# An antibody Fv against a Parabacteroides HU protein

The target is an HU family DNA-binding protein from Parabacteroides. Its site spans strands rich in basic and aromatic residues, along with adjoining loops and helical segments. All structures and binding effects here are computed predictions, not experimental findings.

Target sequence: MTKTELVQRIAEDTGQKATQVKRTVEALLGIVSDTLNEGSEIRFHNFGALHPWIQIERMARNPKTGVAVKIPRRVSVKFRPGTKLLKVLNK

Starting Fv, numbered sequentially along each chain: VH: EVQLVESGGGLVQPGGSLRLSCAASEFTFEDYYMSWVRQAPGKGLEWVSVIQLFGKARYADSVKGRFTISRDNSKNTLYLQMNSLRAEDTGVYYCAREYPYYLDYWGQGTLVTVSS VL: DIQMTQSPSSLSASVGDRVTITCQASQDIDDYVNWYQQKPGKAPKLLIFDADKLRTGVPSRFSASGSGTDFTFTISSLQPEDIATYYCHQSESEAETFGQGTRLEIK

A model of the two together, with the target as the first chain:
Amino acid sequence: MTKTELVQRIAEDTGQKATQVKRTVEALLGIVSDTLNEGSEIRFHNFGALHPWIQIERMARNPKTGVAVKIPRRVSVKFRPGTKLLKVLNK
Amino acid sequence: EVQLVESGGGLVQPGGSLRLSCAASEFTFEDYYMSWVRQAPGKGLEWVSVIQLFGKARYADSVKGRFTISRDNSKNTLYLQMNSLRAEDTGVYYCAREYPYYLDYWGQGTLVTVSS
Amino acid sequence: DIQMTQSPSSLSASVGDRVTITCQASQDIDDYVNWYQQKPGKAPKLLIFDADKLRTGVPSRFSASGSGTDFTFTISSLQPEDIATYYCHQSESEAETFGQGTRLEIK
């Protein structure tokens, strides 16, 4: 399901115009991005949470040469699924 | 292994100020939230504050406006500035590392006594 | 603030007994519950996080379950080294809170 398909489905389910739903969804994604960029999490009660995740600089081996390679520190994001969501997925 | 060492506790009069420090070692300090938790003598644990990766902070209502949490990532040190101290602030103050929604390593604590 | 009510406040049991501690939240906190052990004169230690996940290195006799408002912590076969005070902790809200603790003793 793409963003465009999601927007259309929300518009149908709520009776709202697709252009209004699109603006709301785009604002949501922008706010999520800004919040994560601040080093903060976003929690959707009884669904899950998005939180910033620091991938620590580490040494690994090149699988072809066996030579140690430095993997740089980077910021990523993790989703923590909530118990209610996991129950839905595993019924 | 992760080490957290608190310091700066002591005896202070009501209305006074005190600054606690927590020296962190054996992990990448800047990658973690850091928290303060306190325990009054013979009582349970009370969450005080947390500081997030880029310095945003949250506080318990009981300390909001009086305490300020901060961090110096270049020194691997967490701070708690405590102003307008009250008798009910008396206790052992623990420094703890947060990850992501739980406190996985704790220091041994520093005692703060607020008494006339 | 979200209140966490632990039961019982103290408990005495024999080695080998099954021990159960409960924690009730004043509102739905999803699965943002953690359990800590504090031995006399020591700092607390995390045992269980995210309601039911056992921390690496913690013995398998420790377990927990729950979601929403009702949470349970269990020691399947009590050992002498389990003498401690146990705390539940919610991390769902802006202000995190602990239960008042359960003091566990061996008969």
């Amino acid at each position: 399901m793409t963003k465009t398909e999601l927007v259309q489905r929300i518009a149908e389910d709520t009776g709202q115009k697709a252009t209004q739903v699109k603006r709301t969804v785009e604002a949501l994604l922008g706010i999520v991005s800004d919040t994560l960029n601040e080093g903060s999490e976003i929690r959707f009660h009884n669904f899950g949470a998005l939180h910033p995740w620091i991938q620590i600089e580490r040494m690994a081996r090149n699988p072809k040469t066996g030579v140690a390679v430095k993997i740089p520190r980077r910021v990523s994001v993790k989703f923590r699924p909530g118990t209610k969501l996991l129950k839905v997925l595993n019924k | 292994e992760v080490q957290l060492v608190e310091s700066g506790g002591g005896l202070v009069q009501p209305g006074g100020s005190l600054r606690l420090s927590c020296a962190a070692s054996e992990f990448t300090f800047e990658d973690y939230y850091m928290s303060w938790v306190r325990q009054a003598p013979g009582k349970g644990l009370e969450w005080v504050s947390v500081i997030q990766l880029f310095g945003k902070a949250r506080y318990a209502d009981s300390v909001k406006g009086r305490f300020t949490i901060s961090r110096d990532n270049s020194k691997n040190t967490l701070y708690l500035q405590m102003n307008s101290l009250r008798a009910e602030d008396t206790g052992v103050y623990y420094c703890a590392r947060e990850y992501p929604y739980y406190l996985d390593y704790w220091g041994q604590g520093t005692l703060v006594t607020v008494s006339s | 603030d979200i209140q966490m009510t632990q039961s019982p406040s103290s408990l005495s049991a024999s080695v080998g007994d099954r021990v159960t501690i409960t924690c009730q939240a004043s509102q739905d906190i999803d699965d943002y519950v953690n359990w800590y052990q504090q031995k006399p004169g020591k700092a607390p230690k995390l045992l269980i996080f995210d309601a039911d996940k056992l921390r690496t290195g913690v013995p398998s006799r420790f377990s927990a379950s729950g979601s929403g408002t009702d949470f349970t912590f269990t020691i399947s076969s009590l050992q002498p080294e389990d003498i401690a005070t146990y705390y539940c902790h919610q991390s769902e809200s802006e202000a995190e809170t602990f239960g008042q603790g359960t003091r566990l003793e061996i008969k």

Each variant is made from the template, meaning the best design so far.

## Around the target's central arginines

What is the impact of histidine and glycine in place of heavy-chain Pro100 and Tyr101, with serine and asparagine in place of light-chain Asp30 and Tyr32?

Predicted binding strength decreases, and no reliable pose emerges. Both tyrosines lie against target Arg43 and Arg80 in the template, so losing their rings may matter, though the substitutions cannot be judged separately.

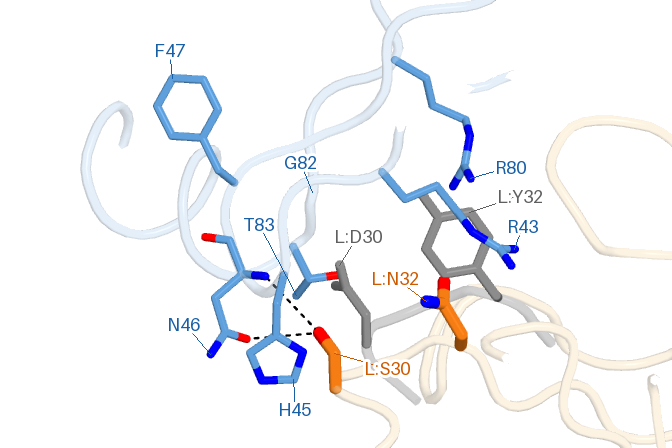
Light-chain Ser30 and Asn32 substitutions near target Arg43, Asn46 and Arg80, with old side chains gray, new ones orange and target residues blue. Dashes in these pictures mark polar contacts in a single prediction; the description keeps to bonds found in a majority of the models.

Imagine only aspartate in place of light-chain Glu92. How would affinity compare?

Predicted affinity is higher, and this becomes the template. The shorter acid keeps the contacts with target Arg43 and His45 and adds a salt bridge to Arg43, perhaps by placing its charge better. Light-chain Asp30 takes over from Asp28 against target His45.

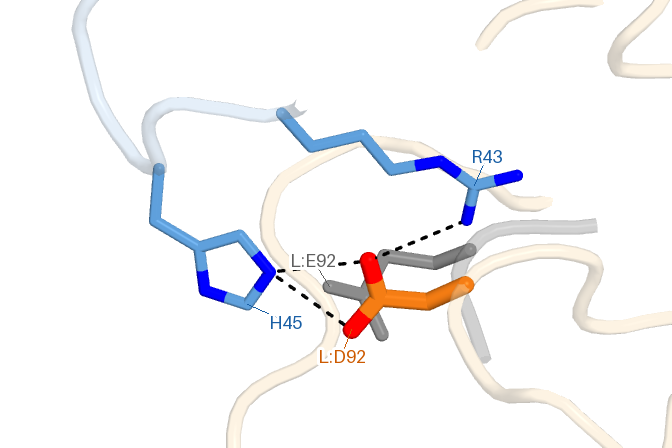
Aspartate in place of light-chain Glu92, beside target Arg43 and His45.

## The flanks of the site

Would glutamate and arginine in place of heavy-chain Asp31 and Phe54, with asparagine and phenylalanine in place of light-chain Asp31 and Tyr32, raise or lower binding?

They are expected to lower it sharply, leaving the pose uncertain. Possible causes include losing the ring that covers target Asn37 to Gly39 and Val75, and the light-chain charge that pairs with target Arg80.

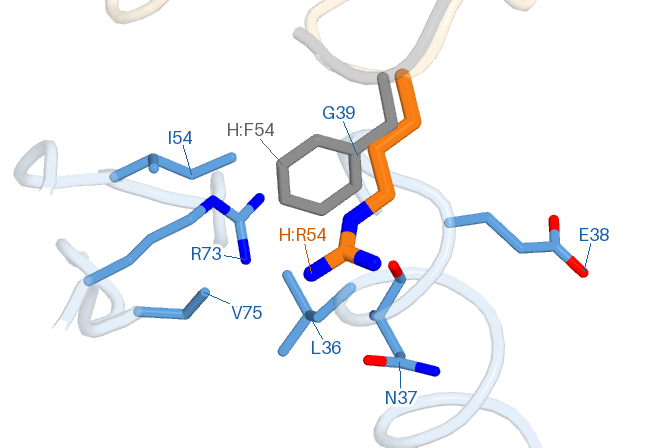
Arginine in place of heavy-chain Phe54, near target Asn37, Glu38, Gly39 and Val75.

How does binding respond to glutamate and asparagine in place of light-chain Asp31 and Asp92?

Modelled strength falls steeply, with no dependable pose. In the template, these aspartates pair with target Arg80 and Arg43 respectively. Lengthening the first could also upset its hydrogen bonding to target Thr83, while neutralizing the second rules out a salt bridge.

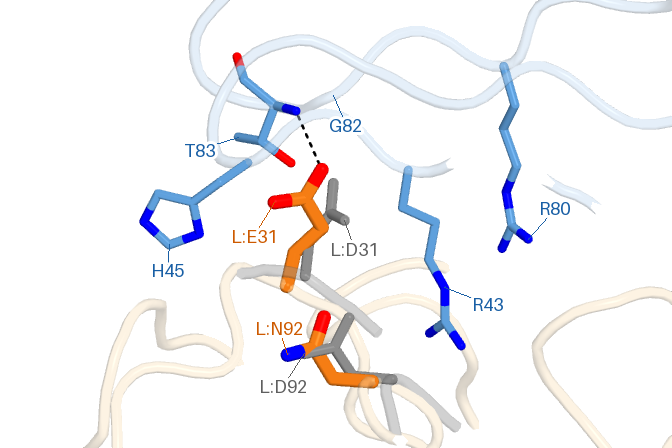
Light-chain Glu31 and Asn92 substitutions near target Arg43, His45, Arg80 and Thr83.

Picture leucine in place of heavy-chain Phe54 and asparagine in place of light-chain Asp31. How would affinity compare?

Computed affinity is lower, and the new contacts are unresolved. Leucine stays hydrophobic but lacks a flat face for the target's Gly39 region, and asparagine offers target Arg80 no charge. Either could be responsible.

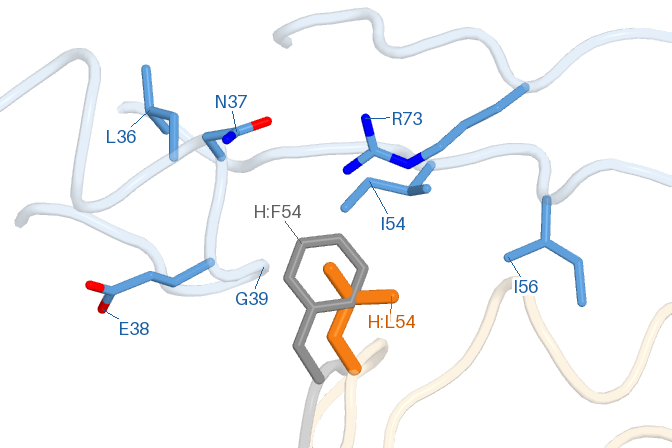
Leucine in place of heavy-chain Phe54, near target Asn37, Glu38 and Gly39.

Would arginine in place of heavy-chain Tyr33 and threonine in place of light-chain Asp30 raise or lower binding?

Lower it greatly, by prediction, with no clear docking arrangement. The tyrosine hydrogen-bonds to target Glu41 and the Gly39 backbone, and the aspartate to the backbone of target Asn46. Such bonds depend on geometry that the replacements may not reproduce.

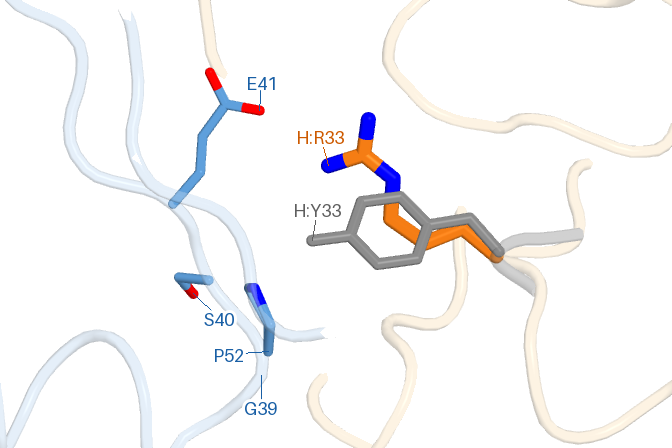
Arginine in place of heavy-chain Tyr33, near target Gly39, Ser40 and Glu41.

## CDR-H3 and the surrounding loops

What is the effect of glutamine in place of heavy-chain Tyr101 and proline in place of light-chain Asp92?

Predicted strength drops markedly, and the pose is unsettled. Glutamine probably cannot match the ring's coverage of target Glu41, Arg43, His51 and Arg80. Proline constrains its loop and removes the acid that engages target Arg43 and His45.

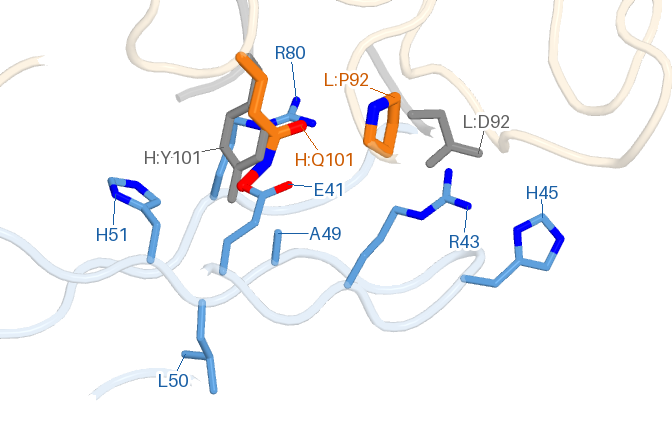
Heavy-chain Gln101 and light-chain Pro92 substitutions near target Arg43, His45, His51 and Arg80.

Suppose arginine and phenylalanine stand in place of heavy-chain Glu30 and Pro100. How would affinity compare?

Modelled affinity is higher, and both substitutions carry forward. Where proline meets only target His51, phenylalanine also reaches Pro52 and makes a backbone hydrogen bond to target Arg43, while light-chain Asp92 loses its own. The new arginine rests against target Arg73, trading a salt bridge for a like charge. The ring therefore seems the likelier benefit, though it is not tested alone.

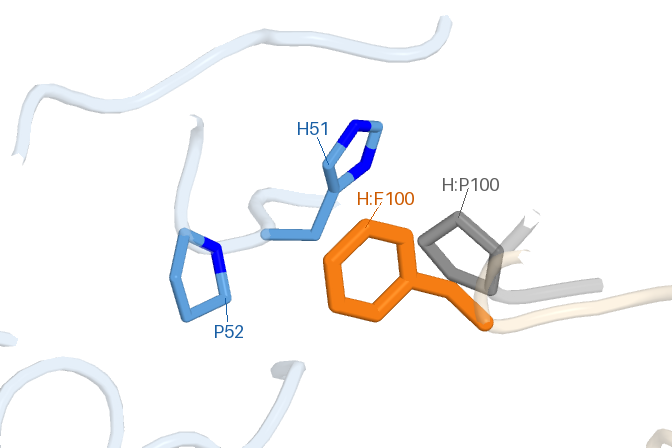
Phenylalanine in place of heavy-chain Pro100, beside target His51 and Pro52.

Would glutamate in place of heavy-chain Arg30, with tyrosine in place of light-chain Asp30, raise or lower binding?

They are expected to lower it substantially, and no trustworthy pose results. Earlier templates accommodate this glutamate, so suspicion falls on the bulky tyrosine, which replaces a small acid fitted against target His45 and the Asn46 backbone.

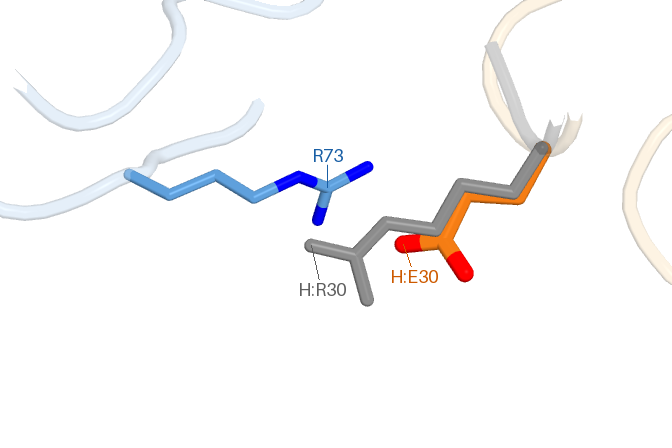
Glutamate in place of heavy-chain Arg30, overlaid on the template's pose near target Arg73.

What follows from isoleucine, methionine and tyrosine in place of heavy-chain Gln52, Phe54 and Phe100, plus asparagine in place of light-chain Ser91?

Computed binding strength decreases greatly, without a well-defined complex. Isoleucine's side chain cannot keep glutamine's hydrogen bond to target Ser40, but the phenylalanines and the serine also contact the target, so the cause remains open.

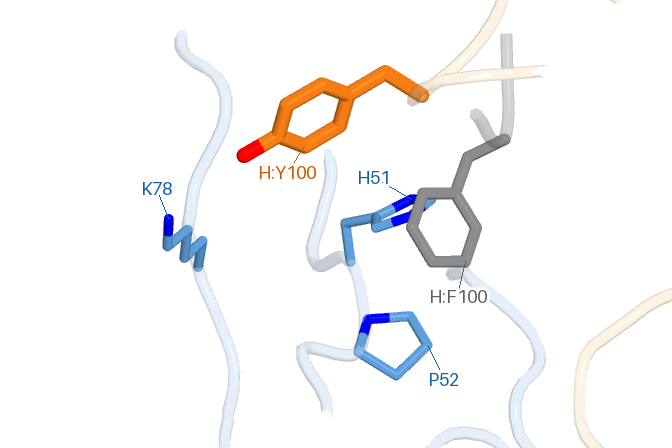
Tyrosine in place of heavy-chain Phe100, near target His51, Pro52 and Lys78.

## The light-chain loops

Imagine asparagine and glutamate in place of light-chain Lys53 and Asp92. How would affinity compare?

Predicted affinity is far lower, and the placement is uncertain. The longer acid may fit less well beside target His45, in line with the earlier preference for aspartate. Yet the starting design docks with glutamate, so losing the lysine may contribute, although it has no stable target contact.

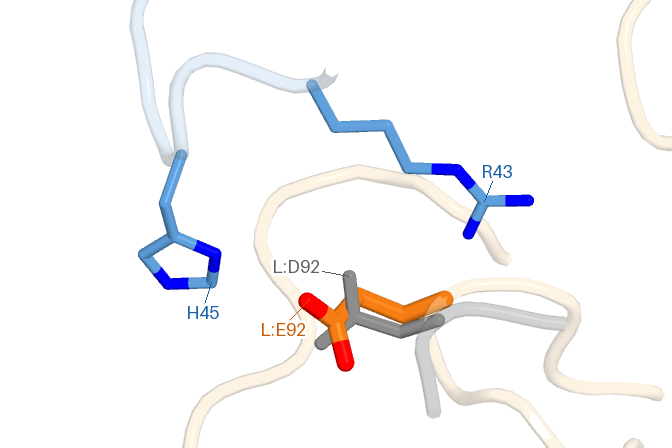
Glutamate in place of light-chain Asp92, near target Arg43 and His45.

Would proline in place of light-chain Ala95 raise or lower binding?

Lower it severely, in a prediction that yields no firm pose. The alanine makes no lasting contact with the target, so contacts do not explain this. Proline might reshape the loop carrying light-chain Ser91 and Asp92.

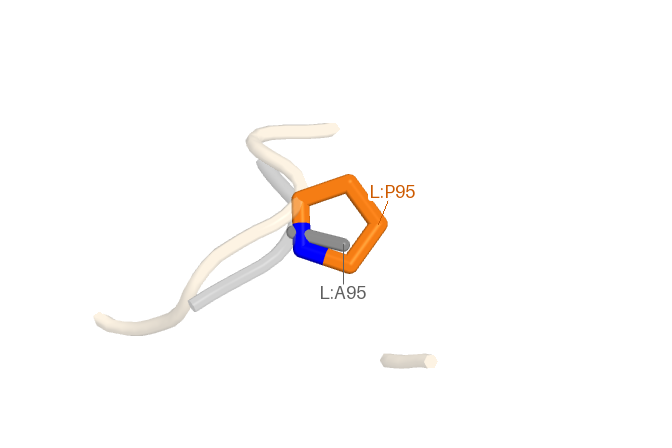
Proline in place of light-chain Ala95, with no target residue near enough to draw.

What is the impact of glutamine in place of heavy-chain Arg30, with serine, glutamine and tyrosine in place of light-chain Asp28, Tyr32 and Ser91?

Modelled binding weakens greatly, and the new contacts cannot be assigned. The variant gives up a ring lying against target Arg43 and Arg80, and the added tyrosine may crowd the spot where the serine's backbone bonds to Arg43.

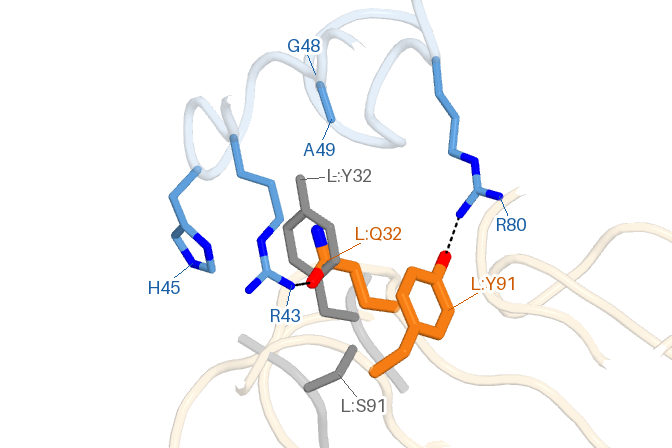
Light-chain Gln32 and Tyr91 substitutions near target Arg43, His45 and Arg80.

## The heavy-chain loops and their neighbors

Consider only serine in place of heavy-chain Leu53. How would affinity compare?

Expected affinity is much lower, with no convincing pose. Leucine sits against target Gly39 and Pro52, and small, polar serine probably leaves that nonpolar patch uncovered.

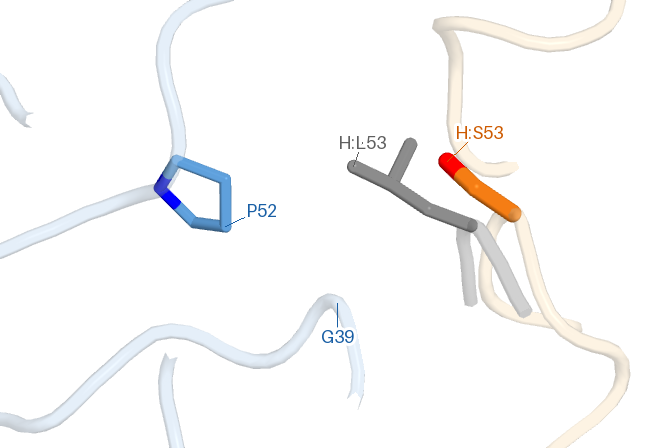
Serine in place of heavy-chain Leu53, overlaid on the template's pose near target Gly39 and Pro52.

Would serine, aspartate and phenylalanine in place of heavy-chain Thr28, Tyr99 and Tyr101, with valine in place of light-chain Ile29, raise or lower binding?

They are predicted to raise it, and all enter the template. Phenylalanine keeps tyrosine's packing against target Glu41, Arg43, Ala49, His51 and Arg80 without the hydrogen bond to His51, suggesting that the hydroxyl is dispensable. The serine grazes target Ile56, the valine still skims target His45, and the aspartate has no persistent contact. The contacts do not clearly explain the gain.

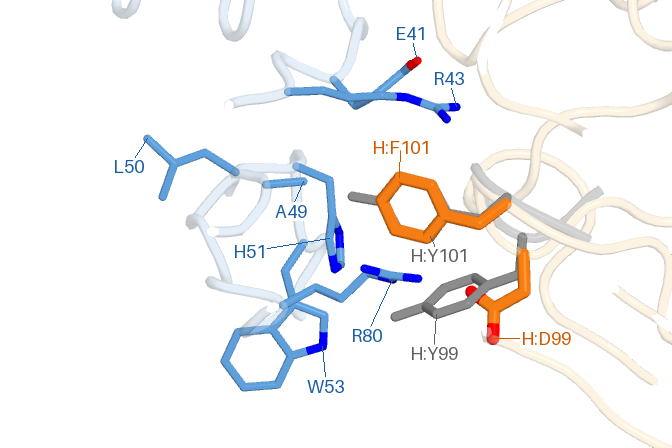
Heavy-chain Phe101 and Asp99 substitutions near target Arg43, His51, Trp53 and Arg80.

How does binding respond to valine in place of heavy-chain Phe29 and tyrosine in place of light-chain Glu94?

Computed strength increases, and both are kept. Neither old residue steadily touches the target, and of the new ones only tyrosine brushes it, at Glu41. The benefit may be indirect: heavy-chain Tyr33 and Phe54 gain packing against target His51 and Val75 respectively, and heavy-chain Lys56 forms a salt bridge with target Glu38. Meanwhile, heavy-chain Phe100 leaves target Pro52.

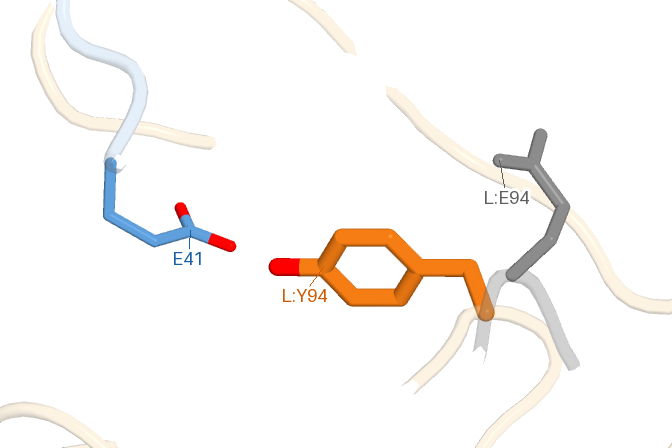
Tyrosine in place of light-chain Glu94, near target Glu41.

Imagine alanine and tyrosine in place of heavy-chain Phe54 and Phe100, with isoleucine and asparagine in place of light-chain Asp28 and Tyr32. How would affinity compare?

Predicted affinity is far lower, and no secure pose appears. Alanine and asparagine remove aromatic packing, while tyrosine adds a hydroxyl to the ring nestled against target His51, Trp53 and Lys78. Any of these could contribute.

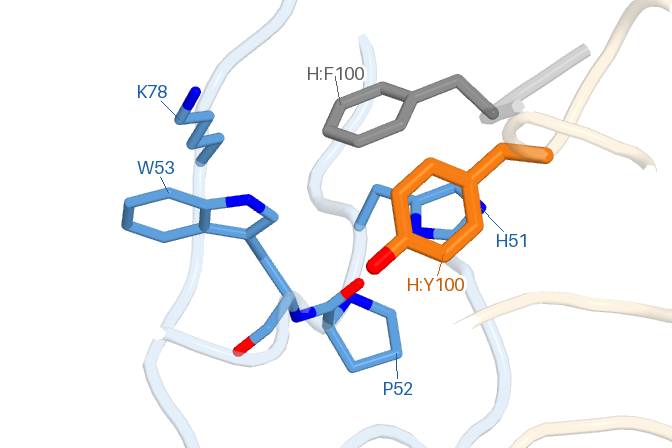
Tyrosine in place of heavy-chain Phe100, overlaid on the template's pose near target His51, Trp53 and Lys78.

## The whole interface

The best design carries heavy-chain Ser28, Val29, Arg30, Asp99, Phe100 and Phe101, with light-chain Val29, Asp92 and Tyr94. It is predicted to bind far better than the start, with moderate confidence in its modelled interface.

Final sequence: VH: EVQLVESGGGLVQPGGSLRLSCAASEFSVRDYYMSWVRQAPGKGLEWVSVIQLFGKARYADSVKGRFTISRDNSKNTLYLQMNSLRAEDTGVYYCAREDFFYLDYWGQGTLVTVSS VL: DIQMTQSPSSLSASVGDRVTITCQASQDVDDYVNWYQQKPGKAPKLLIFDADKLRTGVPSRFSASGSGTDFTFTISSLQPEDIATYYCHQSDSYAETFGQGTRLEIK

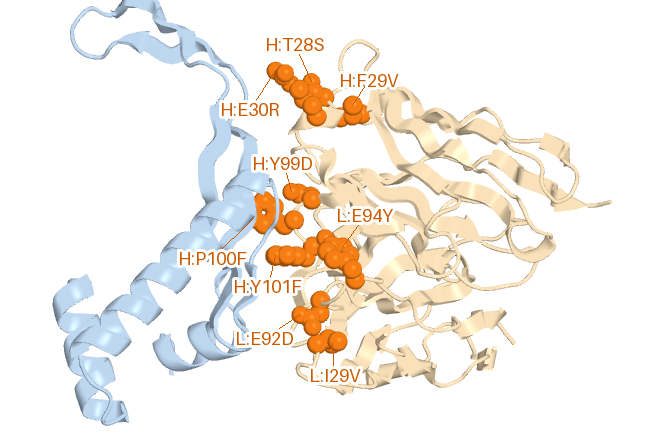
The final complex, with the target pale blue, the binder pale orange and substituted side chains as orange spheres.

On the heavy chain, the predictions favor phenylalanines at 100 and 101 around target His51, leucine at 53 against target Pro52, and a ring at 54 over target Asn37 to Gly39. Heavy-chain Tyr33 and Gln52 supply hydrogen bonds nearby.

On the light chain, they favor Tyr32 against target Arg43 and Arg80, short acids at 30 and 92 beside target His45, acids at 31 and 50 facing target Arg80, and a small Ser91.

They most directly disfavor serine at heavy-chain 53 and proline at light-chain 95. Removing the central rings, or lengthening or neutralizing the contacting light-chain aspartates, also looks unfavorable, although most of that evidence comes from combined substitutions.